Reading a Nanobody Interface, One Mutation at a Time

The target is a DNA-binding transcriptional regulator of the MarR family, from Sphingomonadales; the sequence shown may be one domain of it. Proteins of this family bind DNA and control the transcription of genes.

Target sequence: MSETVNTLEIAENASRHPASPEFLKLFYPFHYVVGEAMEKSLQGPTLSHHEAVILWMIHSEGPDRKSLPRKEIERLICSWYELGSPAVTKVLKRMATREKPLITILSSADSGREKTVFLTDEGEREVALMMERATHTIDQIIEGWGDKEIKAGLRFLAKVVERVEQFDSGAAV

The binder is a nanobody, a single antibody domain that reaches its target mainly through three loops, CDR1, CDR2 and CDR3. Residues are numbered sequentially along each chain as shown.

Starting design: EVQLVESGGGVVQPGGSLRLSCVASRIEVIIHAMAWYRQTPGNQRDWLATIFVSGRTSYADSVKGRFTVSRDNAKNTVYLQMNSLRPEDTALYYCRDLDLNYWGQGTLVTVSS

This is the structural model for those sequences.
């Protein structure tokens, strides 16, 4: 007698959610098509790709929306774009030495090794412009949809992100 | 239009605990980054803790290990659990929506014997 459950019996008994394969099929266009449109809107006409990404990271991941430790920027950039520490250093230096600097890099007074990247007033202005461009694009996408549907979609996406973040936290424990 | 209403402040002895609440209206806390700040007279507001949309949390060094930020999405509320309170924690505590940059009115916490 076989101790293994056949594939058909597992599917019938395991109560697989019927939406799982549909979610997977939609992930590609969401990730690549919608994501690319959002990044292009965020970047706009005056920023390099990596400058826009770094500005957005400081805004999105900074606990005060205005600063983020250098090593956290490196961690996020390396995981998403496979950009090494020397390349991150070059981009940060370019951003800090522009005619109108976008960031300031300050060392911790206590250690001198820990550096924190702060948005300048010009950096904050650029982030505000990035937000304006991206939200305009989103407004066009959702035009004519009901508020209830939009809010339900936002809640769904937030729950997905939260669950995925828990995978990393659980693995780290 | 967004309103943030803090509550749960009061007088507590050193070493005591309080839980602050921030009830939000016209936004859903699950899709906004929410933060707690505090202010003493004559000083700027100091950042204490943030809960991000992802549920990830971040803390200022001065409160790490003693304060915990959390949220209850069904009640549309963000909490600050404050343990091992010290006299220097005496301040006006504010809730802030980081995405829309709205502030609550504040709730007073006094730590004294």

Every structure and every change in binding described here is computed by a model that predicts complexes, not measured in a laboratory.

In the starting model, the nanobody sits across a charged surface made of helices and a connecting loop. CDR1 lies on one helix: the binder's E28 forms a salt bridge with the target's R155, while I30 and I31 pack on A158 and L154. CDR2 covers the start of the loop. There T50 hydrogen-bonds to the backbone of the target's P63, F52 packs on E61, G62 and P63, and R56 forms a salt bridge with E61. V53 and S54 lean on the target's A158 and E165. In CDR3, L98 packs on the target's R65 and D99 pairs with its charge. Two framework residues help: W47 packs on P63, and R71 forms a salt bridge with E162.

Each mutant below is built on the current lead, meaning the best design so far, and is compared with it. At the outset, the current lead is the starting design.

1. This mutant carries I31M in CDR1 and F52L in CDR2. The interaction between the target and the I31M, F52L variant is predicted to be essentially unaffected. M31 still packs on the target's L154, as I31 does. L52 keeps E61 but gives up F52's contacts with G62 and P63. Elsewhere, V53 loses A158 while R56 gains a salt bridge with E165. Both replacements are still nonpolar, which may be why little changes. The starting design stays the current lead.

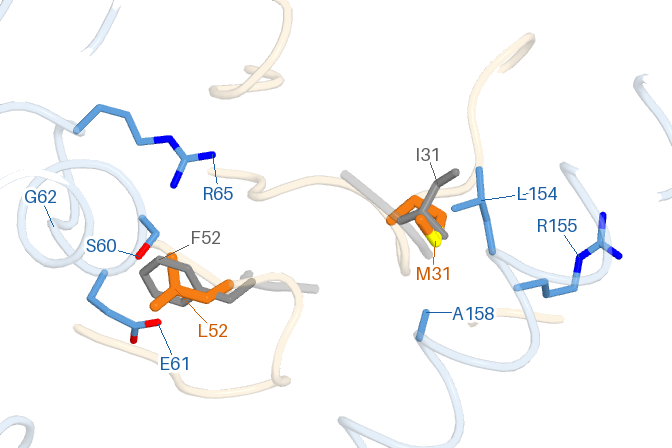
Close-up of I31M and F52L with the target's S60, E61, G62, R65, L154, R155 and A158; the old side chains are gray, the new ones orange and the target's residues blue. Here and below, any dashes link polar atoms that lie close in one sampled model; a bond that most other predictions lack is treated as absent in the text.

2. The next mutation is R56Y, in CDR2. Relative to the current lead, R56Y makes the nanobody a poorer predicted binder of the target. R56 forms a salt bridge with the target's E61, and the model cannot place Y56 with confidence. Tyrosine can pack and hydrogen-bond, but it has no positive charge to offer an acidic residue, and that is the likely cost. R56 is kept.

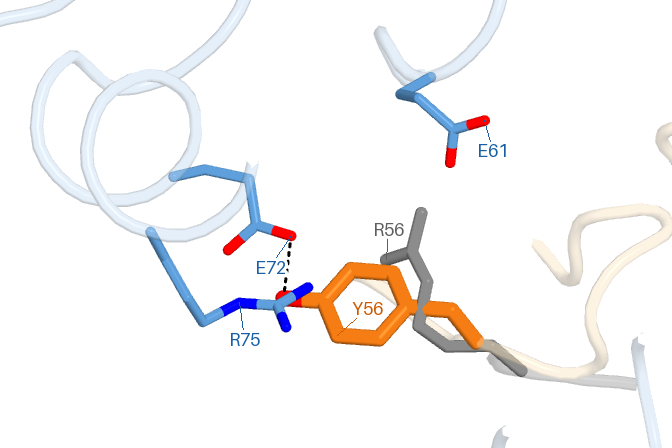
Close-up of R56Y with the target's E61, E72 and R75.

3. The same position now receives R56L. The R56L variant's engagement with the target likely fades. Again the salt bridge from R56 to the target's E61 is absent, and the position of L56 is uncertain. Leucine is nonpolar and uncharged, so it probably makes a poor partner for a glutamate. The current lead is still the starting design.

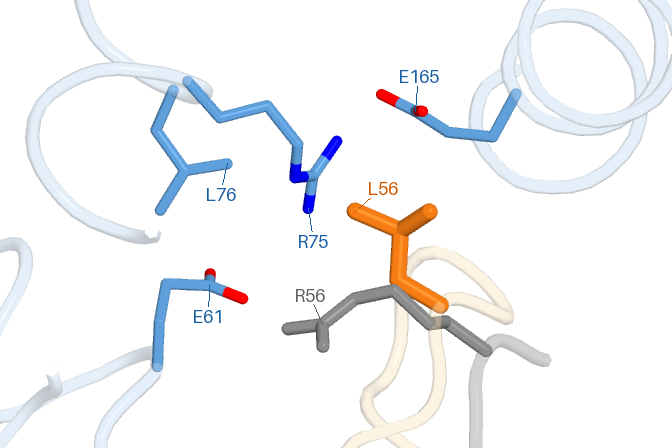
Close-up of R56L with the target's E61, R75, L76 and E165.

4. Two neighbors in CDR3 change together: L98E and D99Q. If this binder is edited by L98E and D99Q, it is expected to bind the target less strongly. In the current lead, both residues work on the target's R65: L98 packs on it and D99 forms a salt bridge with it. Neither E98 nor Q99 is placed confidently. The pair in effect moves the negative charge one position along, and that does not appear to be an equal exchange. The mutant cannot show which change matters more. Neither is carried forward.

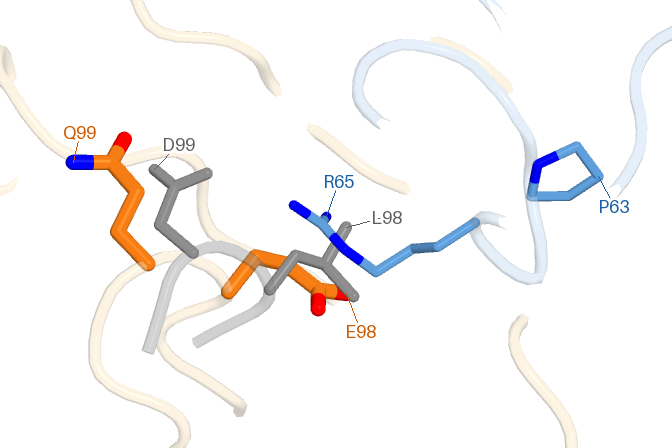
Close-up of L98E and D99Q with the target's P63 and R65.

5. In CDR1, the mutation is I30D. Basically, I30D pushes predicted binding downward. I30 packs on the target's A158, a small nonpolar residue, and the model finds no dependable placement for D30. Aspartate is charged and prefers water, so it probably cannot replace a greasy contact with alanine. I30 stays in the current lead.

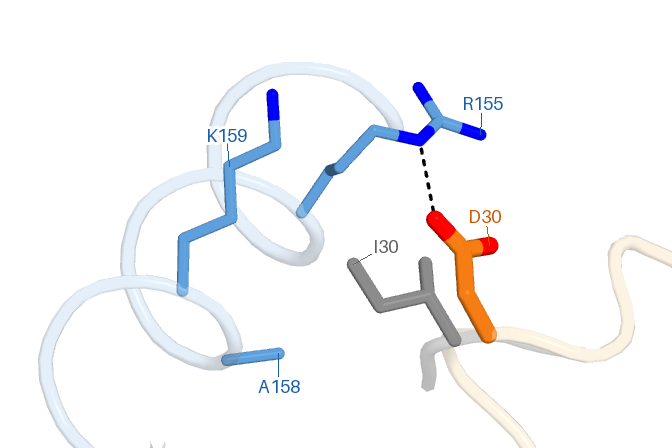
Close-up of I30D with the target's R155, A158 and K159.

6. At the start of CDR2, the mutation is T50Q. The interaction between the target and the T50Q variant is predicted to benefit. T50 hydrogen-bonds to the backbone of the target's P63; Q50 instead hydrogen-bonds to the backbone of D64, the next residue. Other binder residues now meet D64 too: Y37 hydrogen-bonds to it, W47 packs on it, and R96 forms a salt bridge with it. Glutamine is longer than threonine and still polar, which may help it reach further along the loop. T50Q is carried forward, and the current lead now has Q50.

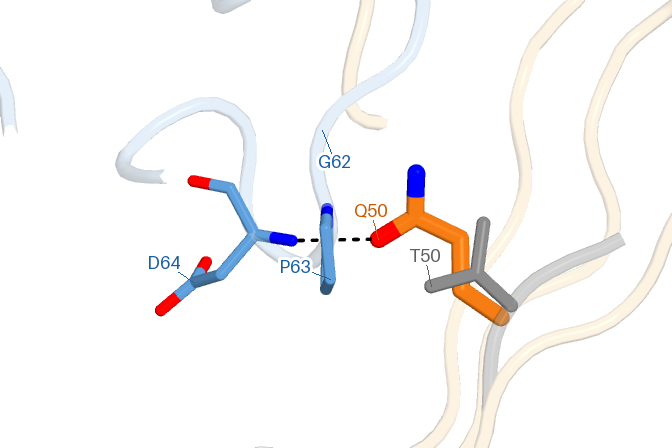
Close-up of T50Q with the target's G62, P63 and D64.

7. This mutant joins F52Q in CDR2 with D99G in CDR3. Relative to the current lead, F52Q with D99G makes the nanobody a poorer predicted binder of the target. F52 packs on the target's E61 and G62, whereas Q52 hydrogen-bonds to the backbone of S60. D99 has its salt bridge with R65, but G99, having no side chain, makes no lasting contact. Q50 also loses its hydrogen bond to the backbone of D64. The missing charge at 99 is a plausible cause, though the two mutations are not separated. Neither is kept.

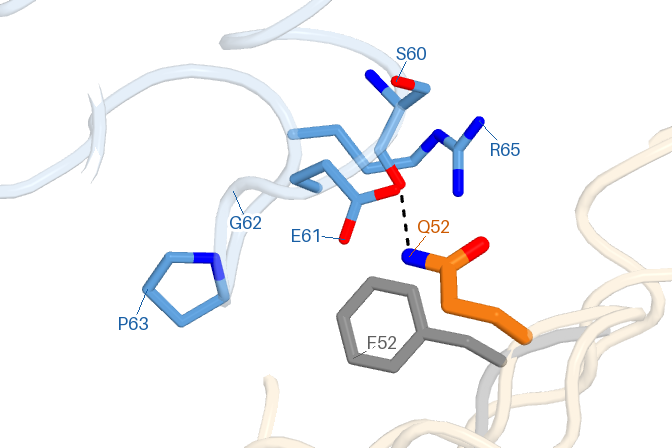
Close-up of F52Q with the target's S60, E61, G62, P63 and R65.

8. Position 56 is revisited with R56N. The R56N variant's engagement with the target likely fades, and by a large margin. In the current lead, R56 makes both a salt bridge with the target's E61 and a hydrogen bond to its backbone. N56 has no settled position in the model. Asparagine is polar but shorter and uncharged, so polarity alone does not seem to make up for the lost positive charge. R56 remains.

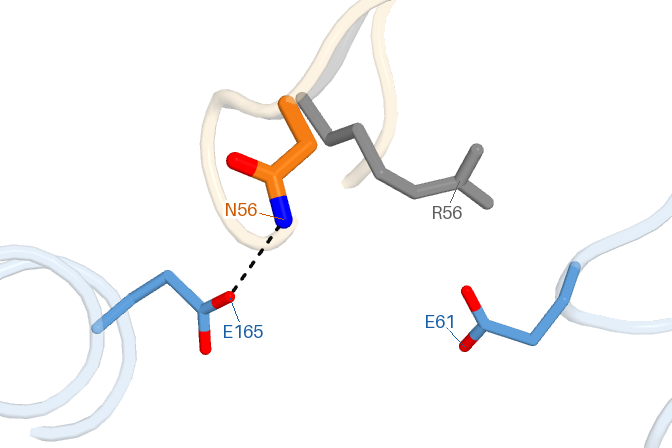
Close-up of R56N with the target's E61 and E165.

9. Here I30M in CDR1 is paired with D99G in CDR3. If this binder is edited by I30M and D99G, it is expected to bind the target less strongly. I30 packs on the target's A158 and K159; M30 packs on R155 and K159 instead. G99 again gives up the salt bridge with R65. Contacts from E28 to R155 and from F52 to G62 also disappear. Since M30 still packs on the target, the loss of charge at 99 is a reasonable suspect, but this mutant cannot prove it. The lead is unchanged.

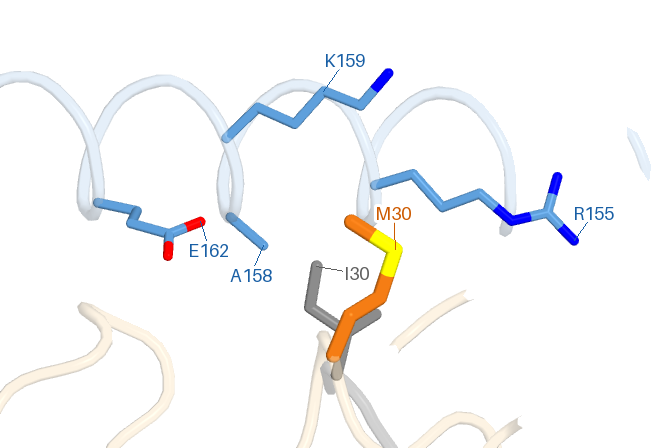
Close-up of I30M with the target's R155, A158, K159 and E162.

10. This mutant combines I31V in CDR1 with L98Q in CDR3. Basically, I31V with L98Q pushes predicted binding sharply downward. I31 packs on the target's L154 and L98 packs on R65; neither V31 nor Q98 has a trustworthy placement. Valine is nonpolar like isoleucine but smaller, and glutamine is polar where leucine is not, so both packing contacts may weaken. The share of each is unknown. I31 and L98 stay.

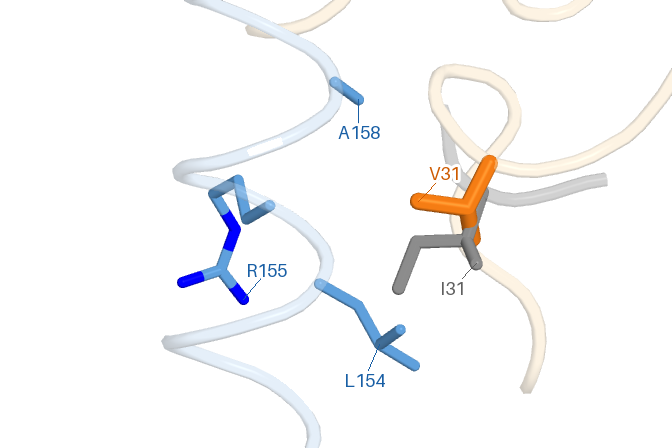
Close-up of I31V with the target's L154, R155 and A158.

11. Two nonpolar residues change together: I31R in CDR1 and V53Y in CDR2. The interaction between the target and the I31R, V53Y variant is predicted to suffer badly. I31 packs on the target's L154, while V53 makes only slight contact with A158. Both new side chains are poorly defined in the model. Putting a charged arginine where isoleucine meets a leucine is a likely problem, and the much larger tyrosine may add to it. Neither mutation is carried forward.

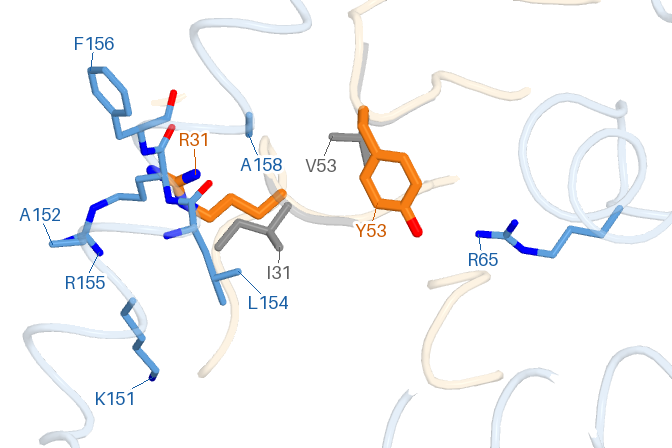
Close-up of I31R and V53Y, laid onto the earlier design's pose, with the target's R65, K151, A152, L154, R155, F156 and A158.

12. The next pair is F52R in CDR2 and L98D in CDR3. Relative to the current lead, F52R with L98D makes the nanobody a far poorer predicted binder of the target. F52 packs on the target's E61 and G62, and L98 packs on R65. On paper, each new charge is opposite to one nearby on the target, yet the model places neither R52 nor D98 with confidence. The contacts do not explain why the loss is so large, nor which mutation causes it. F52 and L98 are retained.

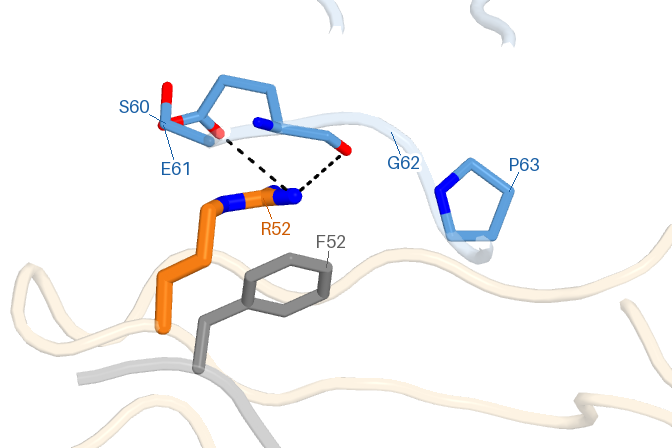
Close-up of F52R with the target's S60, E61, G62 and P63.

13. This mutant carries E28W in CDR1 and S54M in CDR2. The E28W, S54M variant's engagement with the target likely fades, and severely. E28 packs on the target's R155 and forms a salt bridge with it, while S54 packs on E165. Neither W28 nor M54 takes up a clear position. Tryptophan has no negative charge to pair with arginine, which probably hurts, but the contribution of S54M cannot be split off. The current lead keeps E28 and S54.

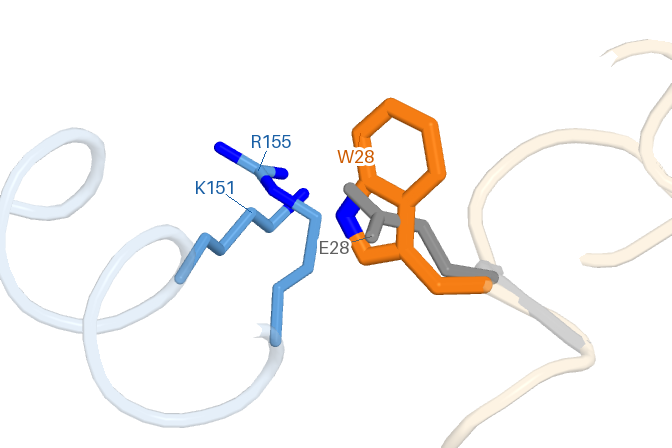
Close-up of E28W, laid onto the earlier design's pose, with the target's K151 and R155.

14. Position 52 is now tested alone, with F52S. If this binder is edited by F52S, it is expected to bind the target about as strongly. F52's packing on the target's E61 and G62 gives way to a hydrogen bond between S52 and E61. Q50 gains a hydrogen bond to the backbone of G62, R56 gains a salt bridge with E72, and E28 loses its packing on R155. The new polar contacts may offset the lost packing. With no clear gain, F52 stays.

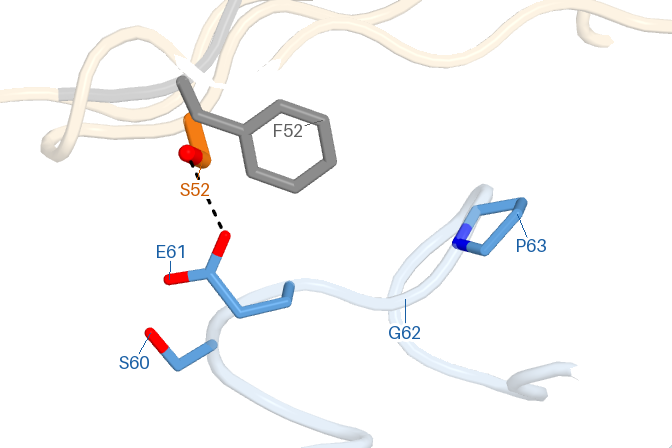
Close-up of F52S with the target's S60, E61, G62 and P63.

15. In CDR1, the mutation is I31W, on its own. Basically, I31W pushes predicted binding strongly downward. I31 packs on the target's L154, and the model has no confident position for W31. Tryptophan is nonpolar enough for such a contact but far bulkier than isoleucine, so size is the likely difficulty. I31 is kept.

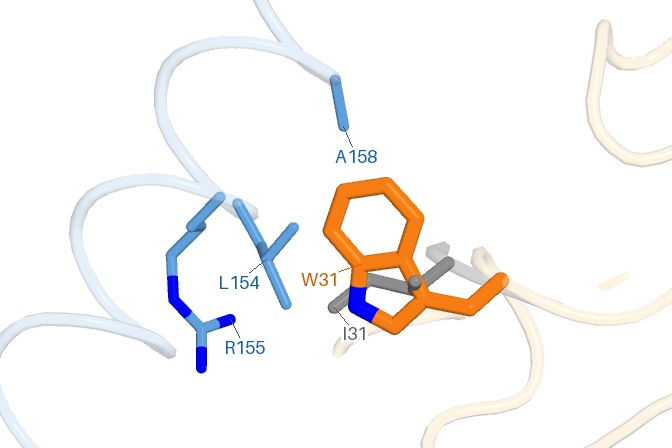
Close-up of I31W with the target's L154, R155 and A158.

16. Two CDR2 residues change together: F52Q and S58W. The interaction between the target and the F52Q, S58W variant is predicted to benefit. S58 makes only glancing contact with the target's P63. W58 packs on P63, L68 and P69 and hydrogen-bonds to the backbone of E61. Q52 trades F52's packing on E61 and G62 for a hydrogen bond to the backbone of S60. Q50 gains the backbone of G62, R56 switches its salt bridge from E61 to E72, and E28 loses its packing on R155. A large aromatic side chain suits prolines and leucine, so W58 may account for much of the gain, though the pair is not separated here. Both mutations are carried forward, joining Q50 in the current lead.

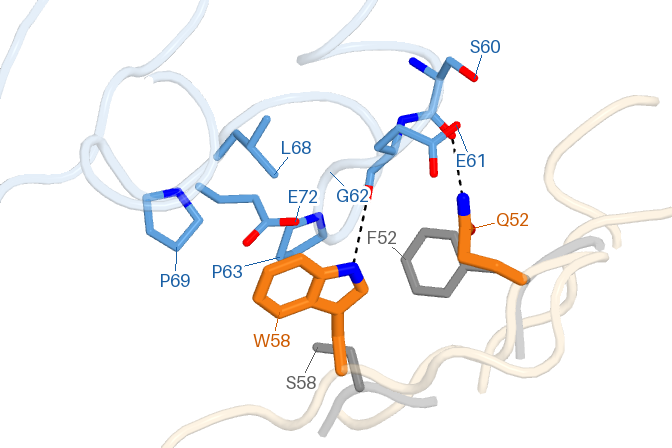
Close-up of F52Q and S58W with the target's S60, E61, G62, P63, L68, P69 and E72.

17. Position 58 changes again, with W58Y. Relative to the current lead, W58Y makes the nanobody a poorer predicted binder of the target. Y58 still packs on the target's P63 but loses L68, P69 and the hydrogen bond to the backbone of E61. R56 gains a salt bridge with E165, which does not make up the difference. Tyrosine is aromatic too, but smaller, so it probably covers less of this nonpolar patch. W58 stays.

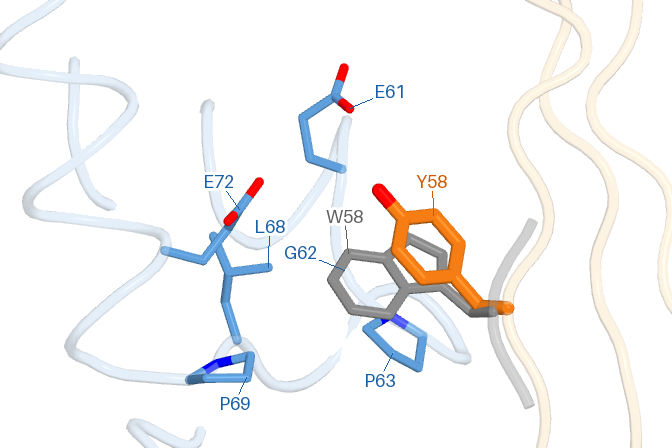
Close-up of W58Y with the target's E61, G62, P63, L68, P69 and E72.

18. The mutation is R56K, in CDR2. The R56K variant's engagement with the target likely remains steady. R56 forms a salt bridge with the target's E72, though it also lies near the like charge of R75. K56 touches E72 and E165 only lightly, while E28 regains its packing on R155. Lysine keeps the positive charge, which may be why little is lost. Without a clear gain, R56 remains.

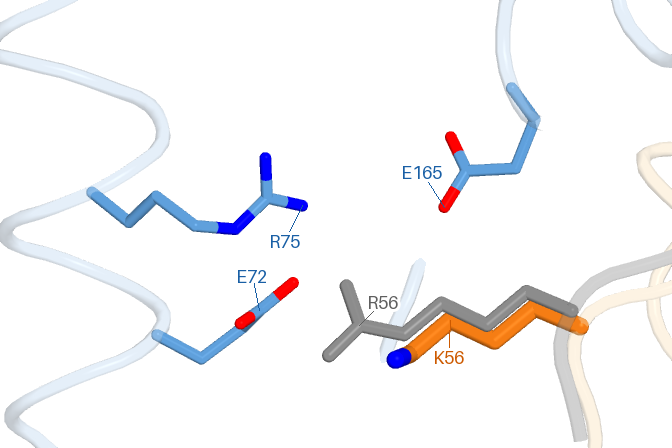
Close-up of R56K with the target's E72, R75 and E165.

The best design overall is therefore the lead from mutant 16, which differs from the starting design by T50Q, F52Q and S58W. It is predicted to bind the target far better than the starting design does, and the model is moderately confident in its interface.

Final design: EVQLVESGGGVVQPGGSLRLSCVASRIEVIIHAMAWYRQTPGNQRDWLAQIQVSGRTWYADSVKGRFTVSRDNAKNTVYLQMNSLRPEDTALYYCRDLDLNYWGQGTLVTVSS

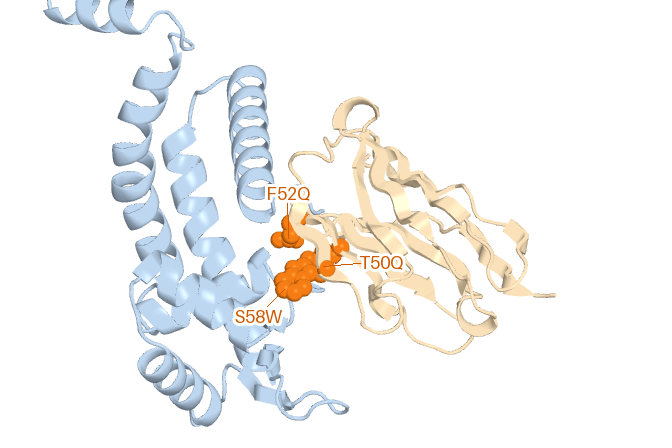
The whole final complex, with the target in pale blue, the binder in pale orange and the side chains that differ from the start shown as orange spheres.

What this target wants from a binder, as far as the predictions go, is a match to its pattern of charged and nonpolar patches. Along the loop, they favor a long polar side chain at binder position 50, where Q50 reaches the backbone of the target's G62 and D64. At position 58 they favor a large aromatic one: W58 covers P63, L68 and P69, and tyrosine alone in its place does worse.

Position 56 wants a positive charge facing the target's acidic E61 and E72. Arginine and lysine come out about equal, while tyrosine, leucine and asparagine all lose ground.

On the CDR1 side, position 31 wants a mid-sized nonpolar side chain against the target's L154. Tryptophan alone is strongly disfavored; methionine is tolerated alongside F52L, and the poor results for valine and arginine came with partner mutations. Position 30 also favors a nonpolar residue near A158, and aspartate is best avoided. Keeping E28 opposite R155 looks wise, though its only replacement was tested together with S54M.

In CDR3, the predictions favor keeping L98 and D99 together on the target's R65. Every mutant that changes either one does worse, but always with a second mutation present, so this lesson is less certain. Position 52 is more forgiving: serine alone costs little, and glutamine works alongside W58.

The broad advice is to match charge with opposite charge, cover nonpolar patches with nonpolar side chains of the right size, and avoid assuming that a new charge will find a partner just because one is nearby.